Researcher: The target is a 2Fe-2S ferredoxin-type domain-containing protein, with this sequence: MKIVVADRDGVAHELDAVEGWRVMEIVRAHGVKLGAECGGSSVCGECRVRVAPEWQNKLHEPRDEELDRLDEHLAGDDERLSCQLIFSEELNGLTLSLPDAA

The starting nanobody is: EVQLVESGGGLVQPGGSLRLSCAASGRISNINMMGWYRQAPGKGRELVAGISYRSGETGYADSVKGRFTISRDNAKNTLYLQMNSLRPEDTAVYYCAFEALYYEGGYPYPYDYWGQGTLVTVSS

Modeller: All structures and binding outcomes here come from computation rather than experiment.

Researcher: Numbering each chain sequentially, the first trial makes the binder swaps p.Met33Gln + p.Glu57Met, in CDR1 and CDR2. What happens?

Modeller: Computed binding goes down sharply. Binder Met33 originally rests against target Gly20 and Trp21, and Glu57 against target Val18, but the variant cannot be placed reliably. Polar glutamine may suit that tryptophan less well, though either swap could be responsible. The starting nanobody remains the working design.

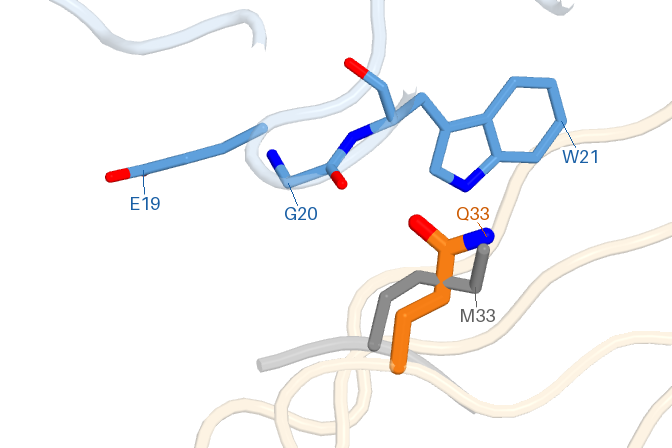
The swap p.Met33Gln near target Glu19, Gly20 and Trp21, with the old side chain gray, the new one orange and target residues blue. Dashes in these pictures mark polar contacts in a single prediction; the text counts only contacts that most of the models share.

Researcher: What about p.Tyr102Leu in CDR3?

Modeller: It ranks better and becomes the working design. Neither the tyrosine nor the smaller leucine touches the target consistently, and binder Tyr107 loses its contact with target His60, so the contacts don't explain the gain.

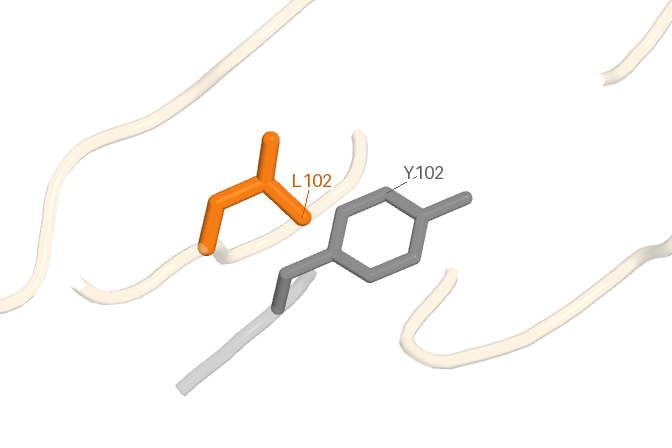
The swap p.Tyr102Leu, with no target residue near enough to draw.

Researcher: And p.Gly59Asn in CDR2?

Modeller: The predicted effect is strongly negative, so it is dropped. Binder Gly59 grazes target Val18 and Trp21, while asparagine leaves no dependable pose. There may be little room for a side chain, or the binder may need glycine's backbone freedom.

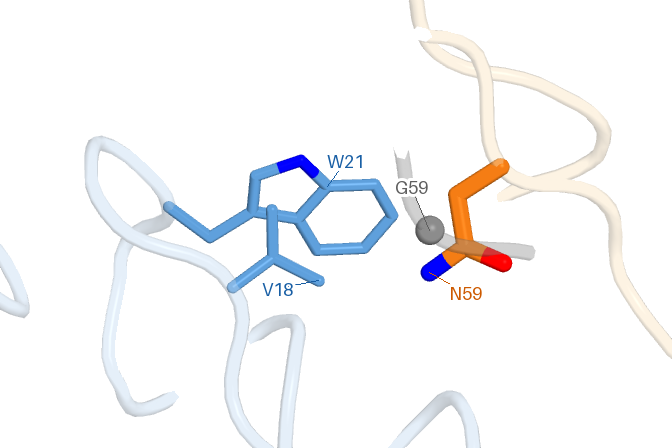
The swap p.Gly59Asn beside target Val18 and Trp21.

Researcher: How does p.Arg54Lys in CDR2 fare?

Modeller: It ranks about the same and isn't kept. Both side chains form a salt bridge with target Glu19, which suggests that either positive group serves.

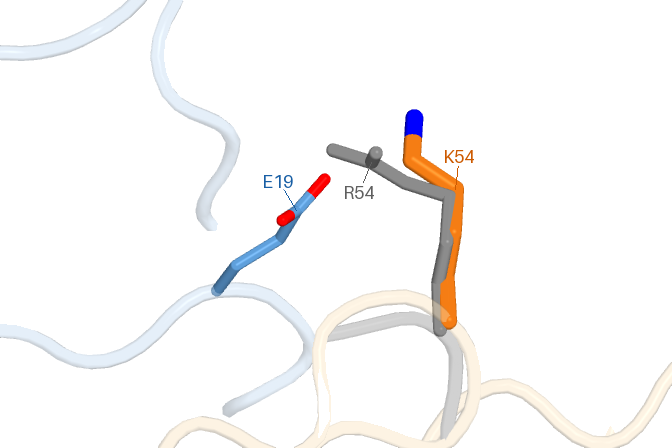
The swap p.Arg54Lys beside target Glu19.

Researcher: What comes of p.Gly59Leu + p.Tyr109Phe, in CDR2 and CDR3?

Modeller: The pair ranks far worse and is discarded. Binder Leu59 presses against target Trp21 and Ala29, while Phe109 retains tyrosine's contact with target Arg63. The pose shifts: binder Tyr37 gains a hydrogen bond to target Glu25, but binder Met33, Ser52 and Ala61 lose contact with target Gly20, Glu19 and Ala29, respectively. Leucine's bulk may displace the binder, though its effect isn't isolated.

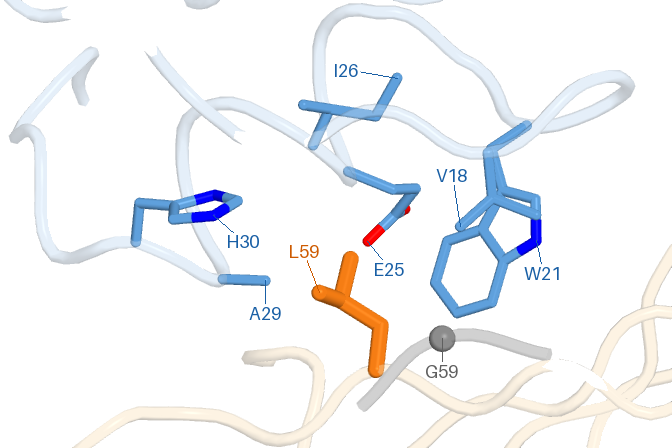
The swap p.Gly59Leu among target Val18, Trp21, Glu25 and Ala29.

Researcher: And p.Gly50Val + p.Pro110Gln, in the same loops?

Modeller: Computed binding goes down steeply, so neither stays. Binder Gly50 skims target Trp21, and Pro110 nestles against target Arg22, Gln84 and Ile86; the variant has no trustworthy placement. Valine could crowd the tryptophan, or glutamine could sacrifice the fit of proline's compact, rigid ring.

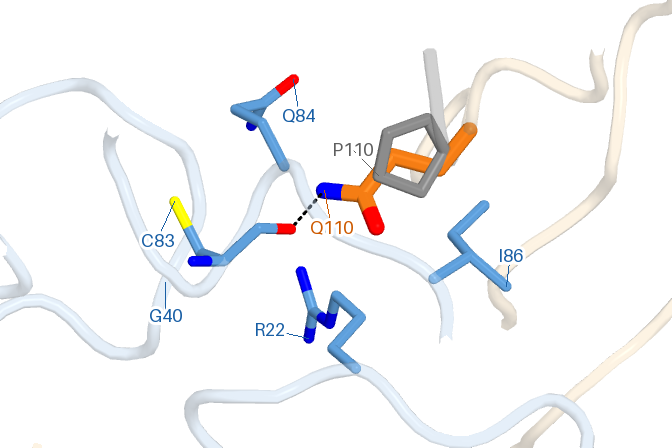
The swap p.Pro110Gln near target Arg22, Gln84 and Ile86.

Researcher: What does p.Asn32Thr + p.Glu99Ile do, in CDR1 and CDR3?

Modeller: The predicted effect is roughly neutral, and the working design stands. Binder Thr32 preserves asparagine's hydrogen bond to the target's Gly20 backbone and adds packing against target Gly20 and Ile86. Binder Ile99 touches target Arg22 but cannot form glutamate's salt bridge, while binder Arg54 gains one with target Glu89. Gains and losses may cancel.

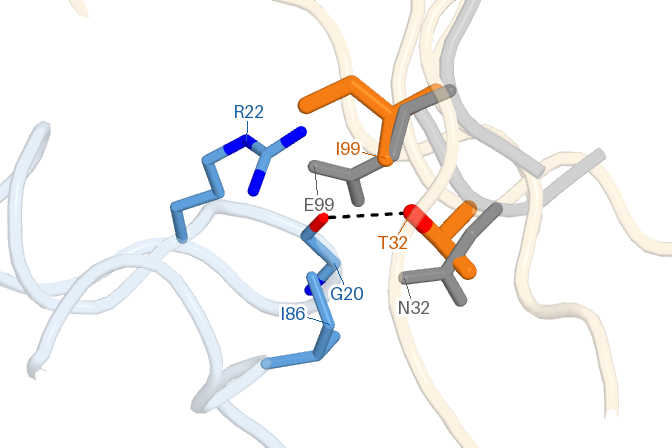
The swaps p.Asn32Thr + p.Glu99Ile with target Gly20, Arg22 and Ile86.

Researcher: How about p.Ile51Val in CDR2?

Modeller: Computed binding is essentially unchanged, so isoleucine stays. Both residues only brush target Trp21, so trimming one carbon probably removes little from the interface.

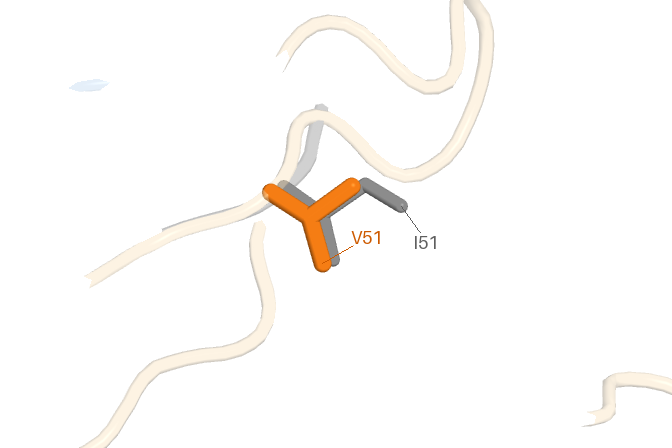
The swap p.Ile51Val, with no target residue within drawing distance.

Researcher: What follows from p.Gly50Glu + p.Tyr109Asn, in CDR2 and CDR3?

Modeller: This variant is predicted to bind far more weakly and is set aside. Binder Gly50 sits at the edge of target Trp21 and Tyr109 lies against target Arg63, but no reliable pose emerges for their replacements. A charged side chain in a tight space could hurt, as could losing the aromatic ring.

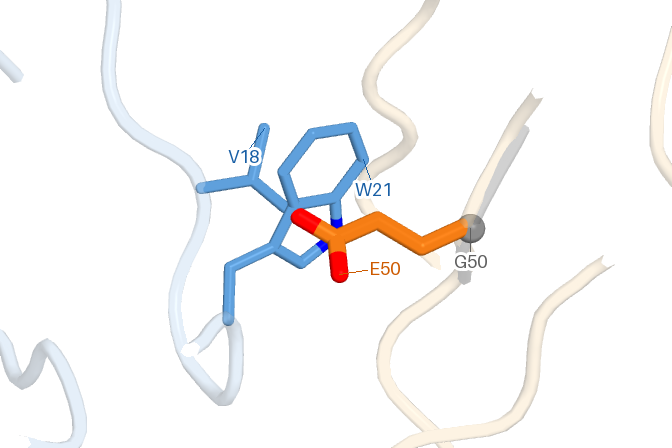
The swap p.Gly50Glu near target Val18 and Trp21, with the variant laid onto the earlier design's pose.

Researcher: And p.Tyr107Trp in CDR3?

Modeller: It ranks worse, so tyrosine stays. Binder Tyr107 leans on target Glu61, whereas tryptophan meets target His60. Binder Tyr109 gains a hydrogen bond to the target's Glu61 backbone, but Pro108 loses target His60 and Ser52 loses target Glu19. The larger ring may take its neighbour's place instead of adding useful contact.

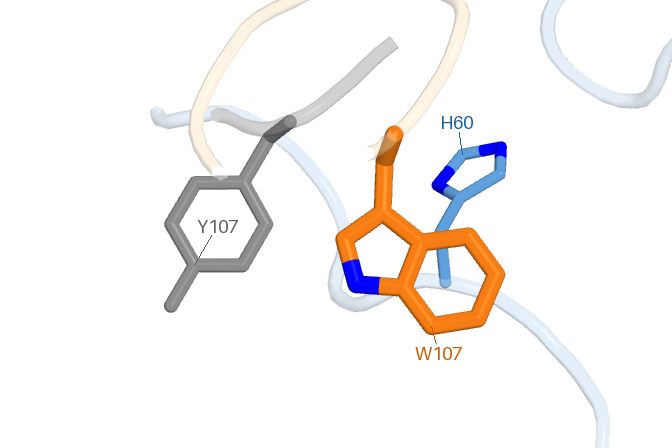
The swap p.Tyr107Trp beside target His60, with the old binder laid onto the new pose.

Researcher: What about p.Tyr107Leu + p.Tyr109Trp in that loop?

Modeller: The pair ranks about level with the working design and isn't adopted. Binder Leu107 keeps the contact with target Glu61 and also reaches target Arg63, where Trp109 lies as tyrosine did. Neither tyrosine hydroxyl seems essential in this combination.

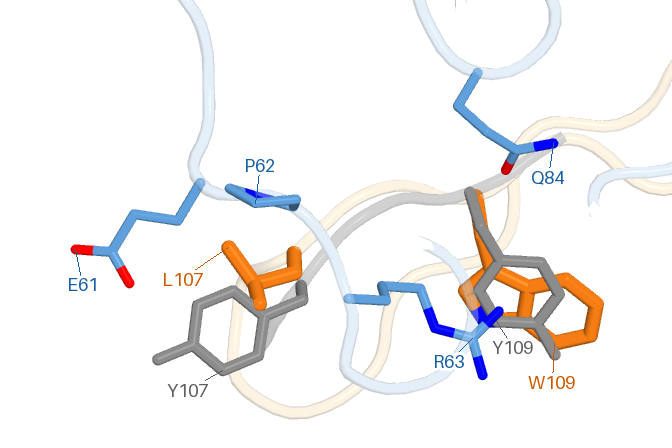
The swaps p.Tyr107Leu + p.Tyr109Trp with target Glu61, Pro62, Arg63 and Gln84.

Researcher: How does p.Arg54Met in CDR2 turn out?

Modeller: Computed binding goes down a long way, and the swap is rejected. Arginine's salt bridge with target Glu19 disappears, and uncharged methionine finds no lasting contact. Binder Ser52 also loses target Glu19, while Tyr107 moves from target Glu61 to His60, which binder Pro108 no longer touches. Since lysine is tolerated, positive charge appears to matter here.

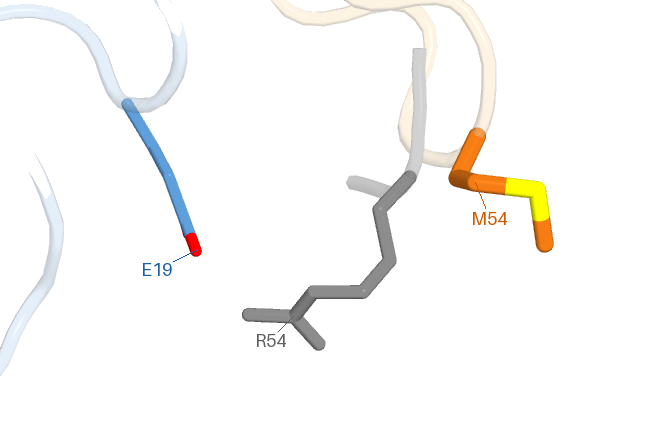
The swap p.Arg54Met beside target Glu19.

Researcher: And p.Thr58Pro + p.Glu104Asp, in CDR2 and CDR3?

Modeller: The predicted effect is positive, and both join the working design. Binder Pro58, like threonine, hardly reaches target Val18. The shorter Asp104 gives up glutamate's salt bridge with target Arg63, and binder Asn32 loses its hydrogen bond to target Gly20. These losses don't account for the gain. Proline might steady the backbone, but neither swap is tested alone.

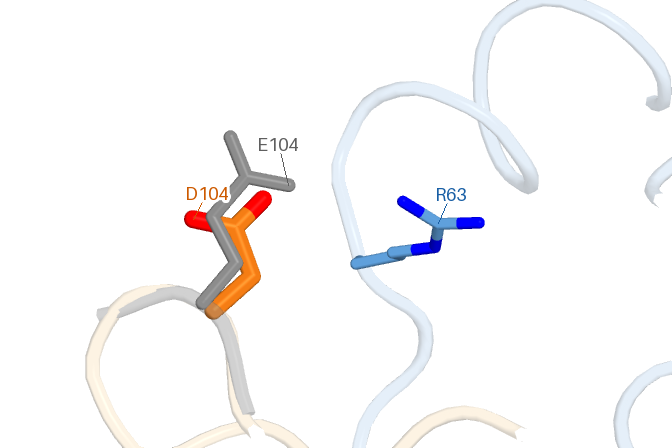
The swap p.Glu104Asp beside target Arg63.

Researcher: What happens with p.Asn32Thr + p.Arg54Lys, in CDR1 and CDR2?

Modeller: The variant is predicted to bind more tightly, and both swaps carry forward. Where binder Asn32 only grazes target Gly20 and Ile86, threonine settles against that isoleucine, plausibly helped by its methyl group. Binder Lys54 keeps the salt bridge to target Glu19 but not arginine's to target Glu89, and Ser52 gains a hydrogen bond to the target's Glu19 backbone. Both swaps appear in earlier neutral trials, so the benefit may depend on their pairing or background.

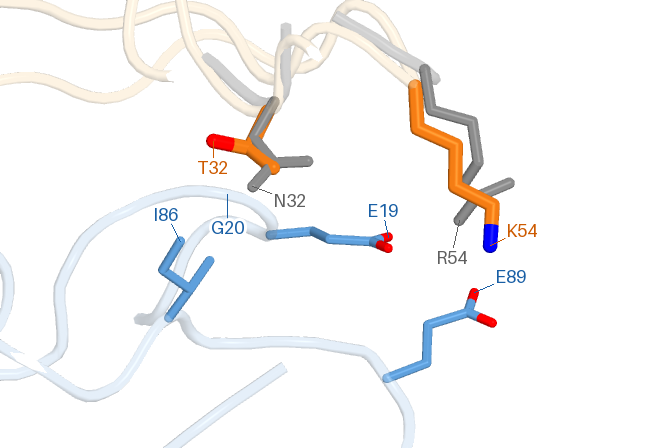
The swaps p.Asn32Thr + p.Arg54Lys with target Glu19, Gly20, Ile86 and Glu89.

Researcher: How about p.Gly59Lys + p.Pro110Ala, in CDR2 and CDR3?

Modeller: It ranks far worse and is dropped. Binder Lys59 meets target Val18 and Trp21 more fully than glycine does, and Ala110 keeps proline's partners while its backbone hydrogen-bonds to target Gln84. However, binder Leu47 loses target Glu25, and the binder's Gly50 backbone loses its hydrogen bond to target Trp21. This fits crowding at position 59, although alanine may contribute.

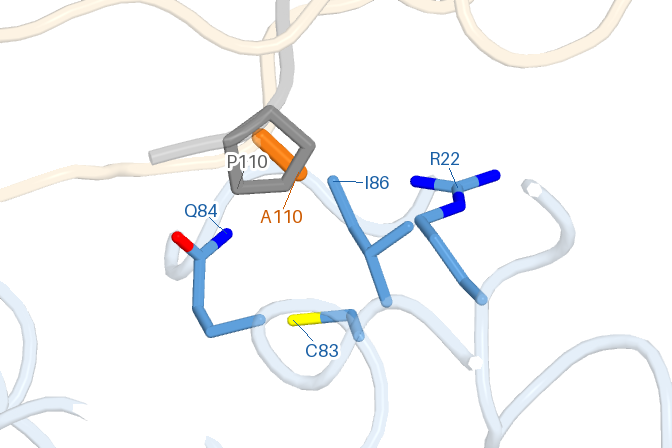
The swap p.Pro110Ala among target Arg22, Cys83, Gln84 and Ile86.

Researcher: And p.Ser52Gly in CDR2?

Modeller: Computed binding holds about steady, and serine stays. Glycine loses serine's hydrogen bond to the target's Glu19 backbone, and binder Lys54 loses its salt bridge. Binder Ser55 instead hydrogen-bonds to that glutamate, and Asp62 gains contact with target His30, which may compensate.

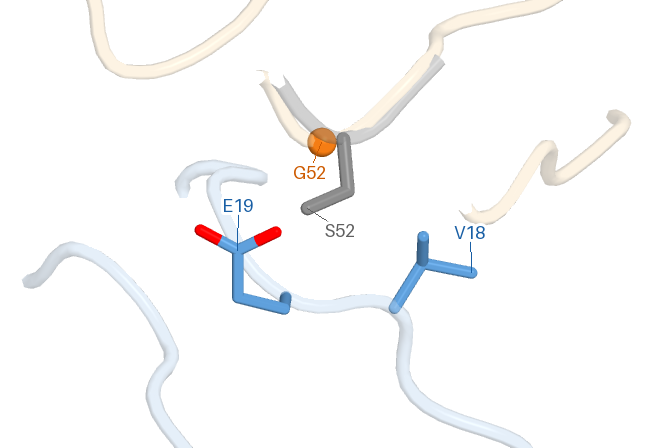
The swap p.Ser52Gly near target Val18 and Glu19.

Researcher: What does p.Met33Thr + p.Gly59Ile do, in CDR1 and CDR2?

Modeller: The predicted effect is heavily negative, so neither is kept. Binder Thr33 adds target Trp21 to methionine's contact with target Gly20, and Ile59 presses on target Val18 and Trp21, which glycine only skims. Meanwhile, the binder's framework loses the Arg45 backbone hydrogen bond to target Arg28 and Leu47's contact with target Glu25. Bulk at 59 is again a plausible cause, but threonine isn't ruled out.

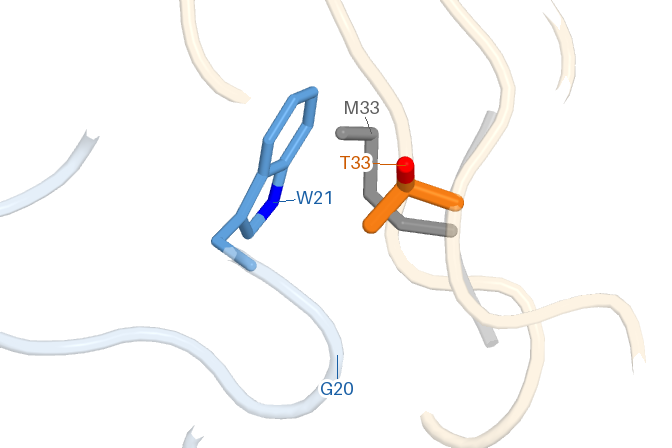
The swap p.Met33Thr beside target Gly20 and Trp21.

Researcher: How does p.Tyr109Leu in CDR3 fare?

Modeller: Computed binding goes down, so tyrosine remains. Leucine still touches target Arg63, and binder Asp104 gains a salt bridge there. But binder Tyr107 loses that arginine, Thr32 loses target Ile86, and Gly50 loses its hydrogen bond to target Trp21. A flat ring may support arginine's planar end better than a branched chain does.

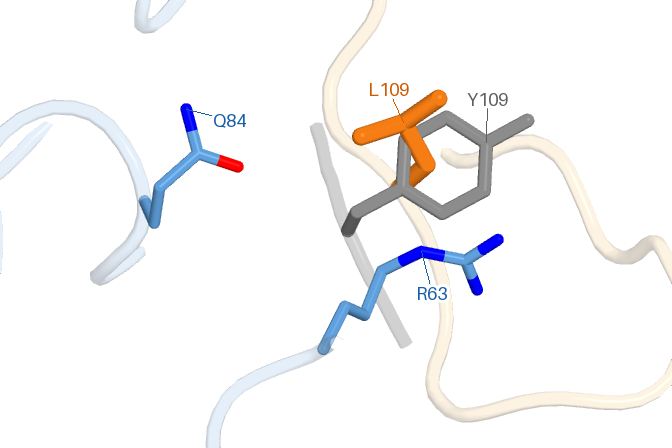
The swap p.Tyr109Leu near target Arg63 and Gln84.

Researcher: And p.Ser52Arg + p.Tyr107Phe, in CDR2 and CDR3?

Modeller: The pair is predicted to bind much more weakly and is discarded. Binder Ser52 hydrogen-bonds to the target's Glu19 backbone and Tyr107 rests on target Glu61 and Arg63, whereas the variant's placement is uncertain. Fitting arginine into serine's space seems more disruptive than removing a hydroxyl, but this trial cannot separate them.

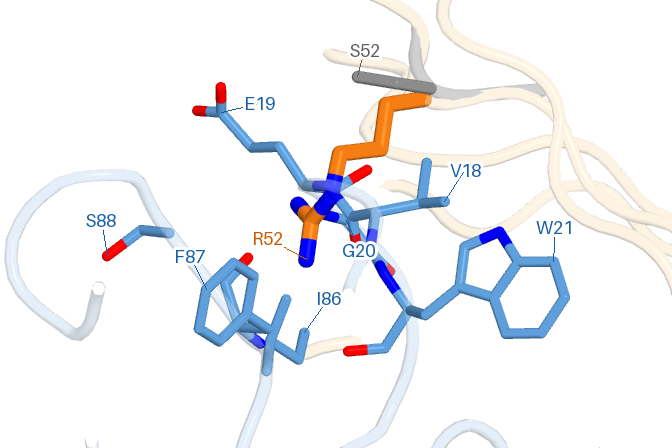
The swap p.Ser52Arg near target Glu19, Gly20, Trp21 and Ile86, with the variant laid onto the earlier design's pose.

Researcher: Which design ranks best overall?

Modeller: The one carrying p.Asn32Thr + p.Arg54Lys + p.Thr58Pro + p.Tyr102Leu + p.Glu104Asp. It ranks far better than the start and has a confidently predicted interface. Its sequence is: EVQLVESGGGLVQPGGSLRLSCAASGRISNITMMGWYRQAPGKGRELVAGISYKSGEPGYADSVKGRFTISRDNAKNTLYLQMNSLRPEDTAVYYCAFEALLYDGGYPYPYDYWGQGTLVTVSS

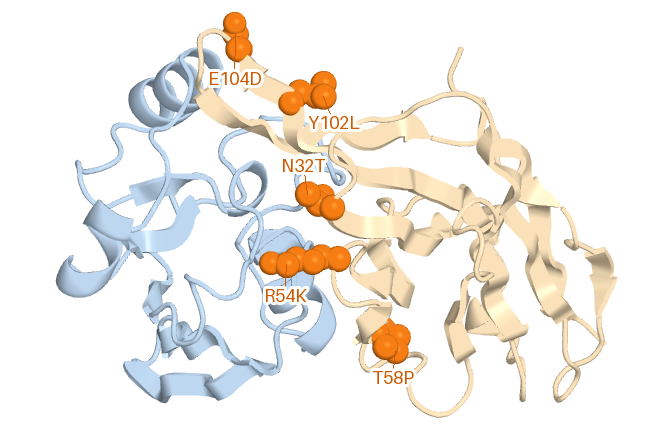
The whole final complex, with the target pale blue, the binder pale orange and side chains that differ from the start as orange spheres.

Researcher: What does this target want from a binder?

Modeller: Along target Val18 to Trp21, the predictions favor a positive side chain at binder position 54 and a small residue at 52, both facing target Glu19, with Met33 against target Gly20. Binder Gly59 looks best left alone: every variant replacing it ranks far worse, though only asparagine is tested singly. The case for binder Gly50 rests on paired swaps.

In CDR3, the favored design offers acidic Glu99 and Asp112 to target Arg22, although the Glu99 bridge is dispensable in one pairing. Compact binder Pro110 fits against target Arg22, Gln84 and Ile86, with binder Thr32 also meeting that isoleucine. The predictions favor an aromatic ring at binder 109 against target Arg63, and tyrosine over tryptophan at 107. Binder Leu102, Pro58 and Asp104 come from predicted gains that contacts leave unexplained.

The binder's framework contributes through nonpolar Leu47 and Ala61 and the backbones of Arg45 and Asp62, which meet the target helix at Glu25, Arg28 and Ala29. The predictions argue against adding bulk beside target Trp21, removing the charge at binder 54, or gaining local contacts at the expense of those framework ones.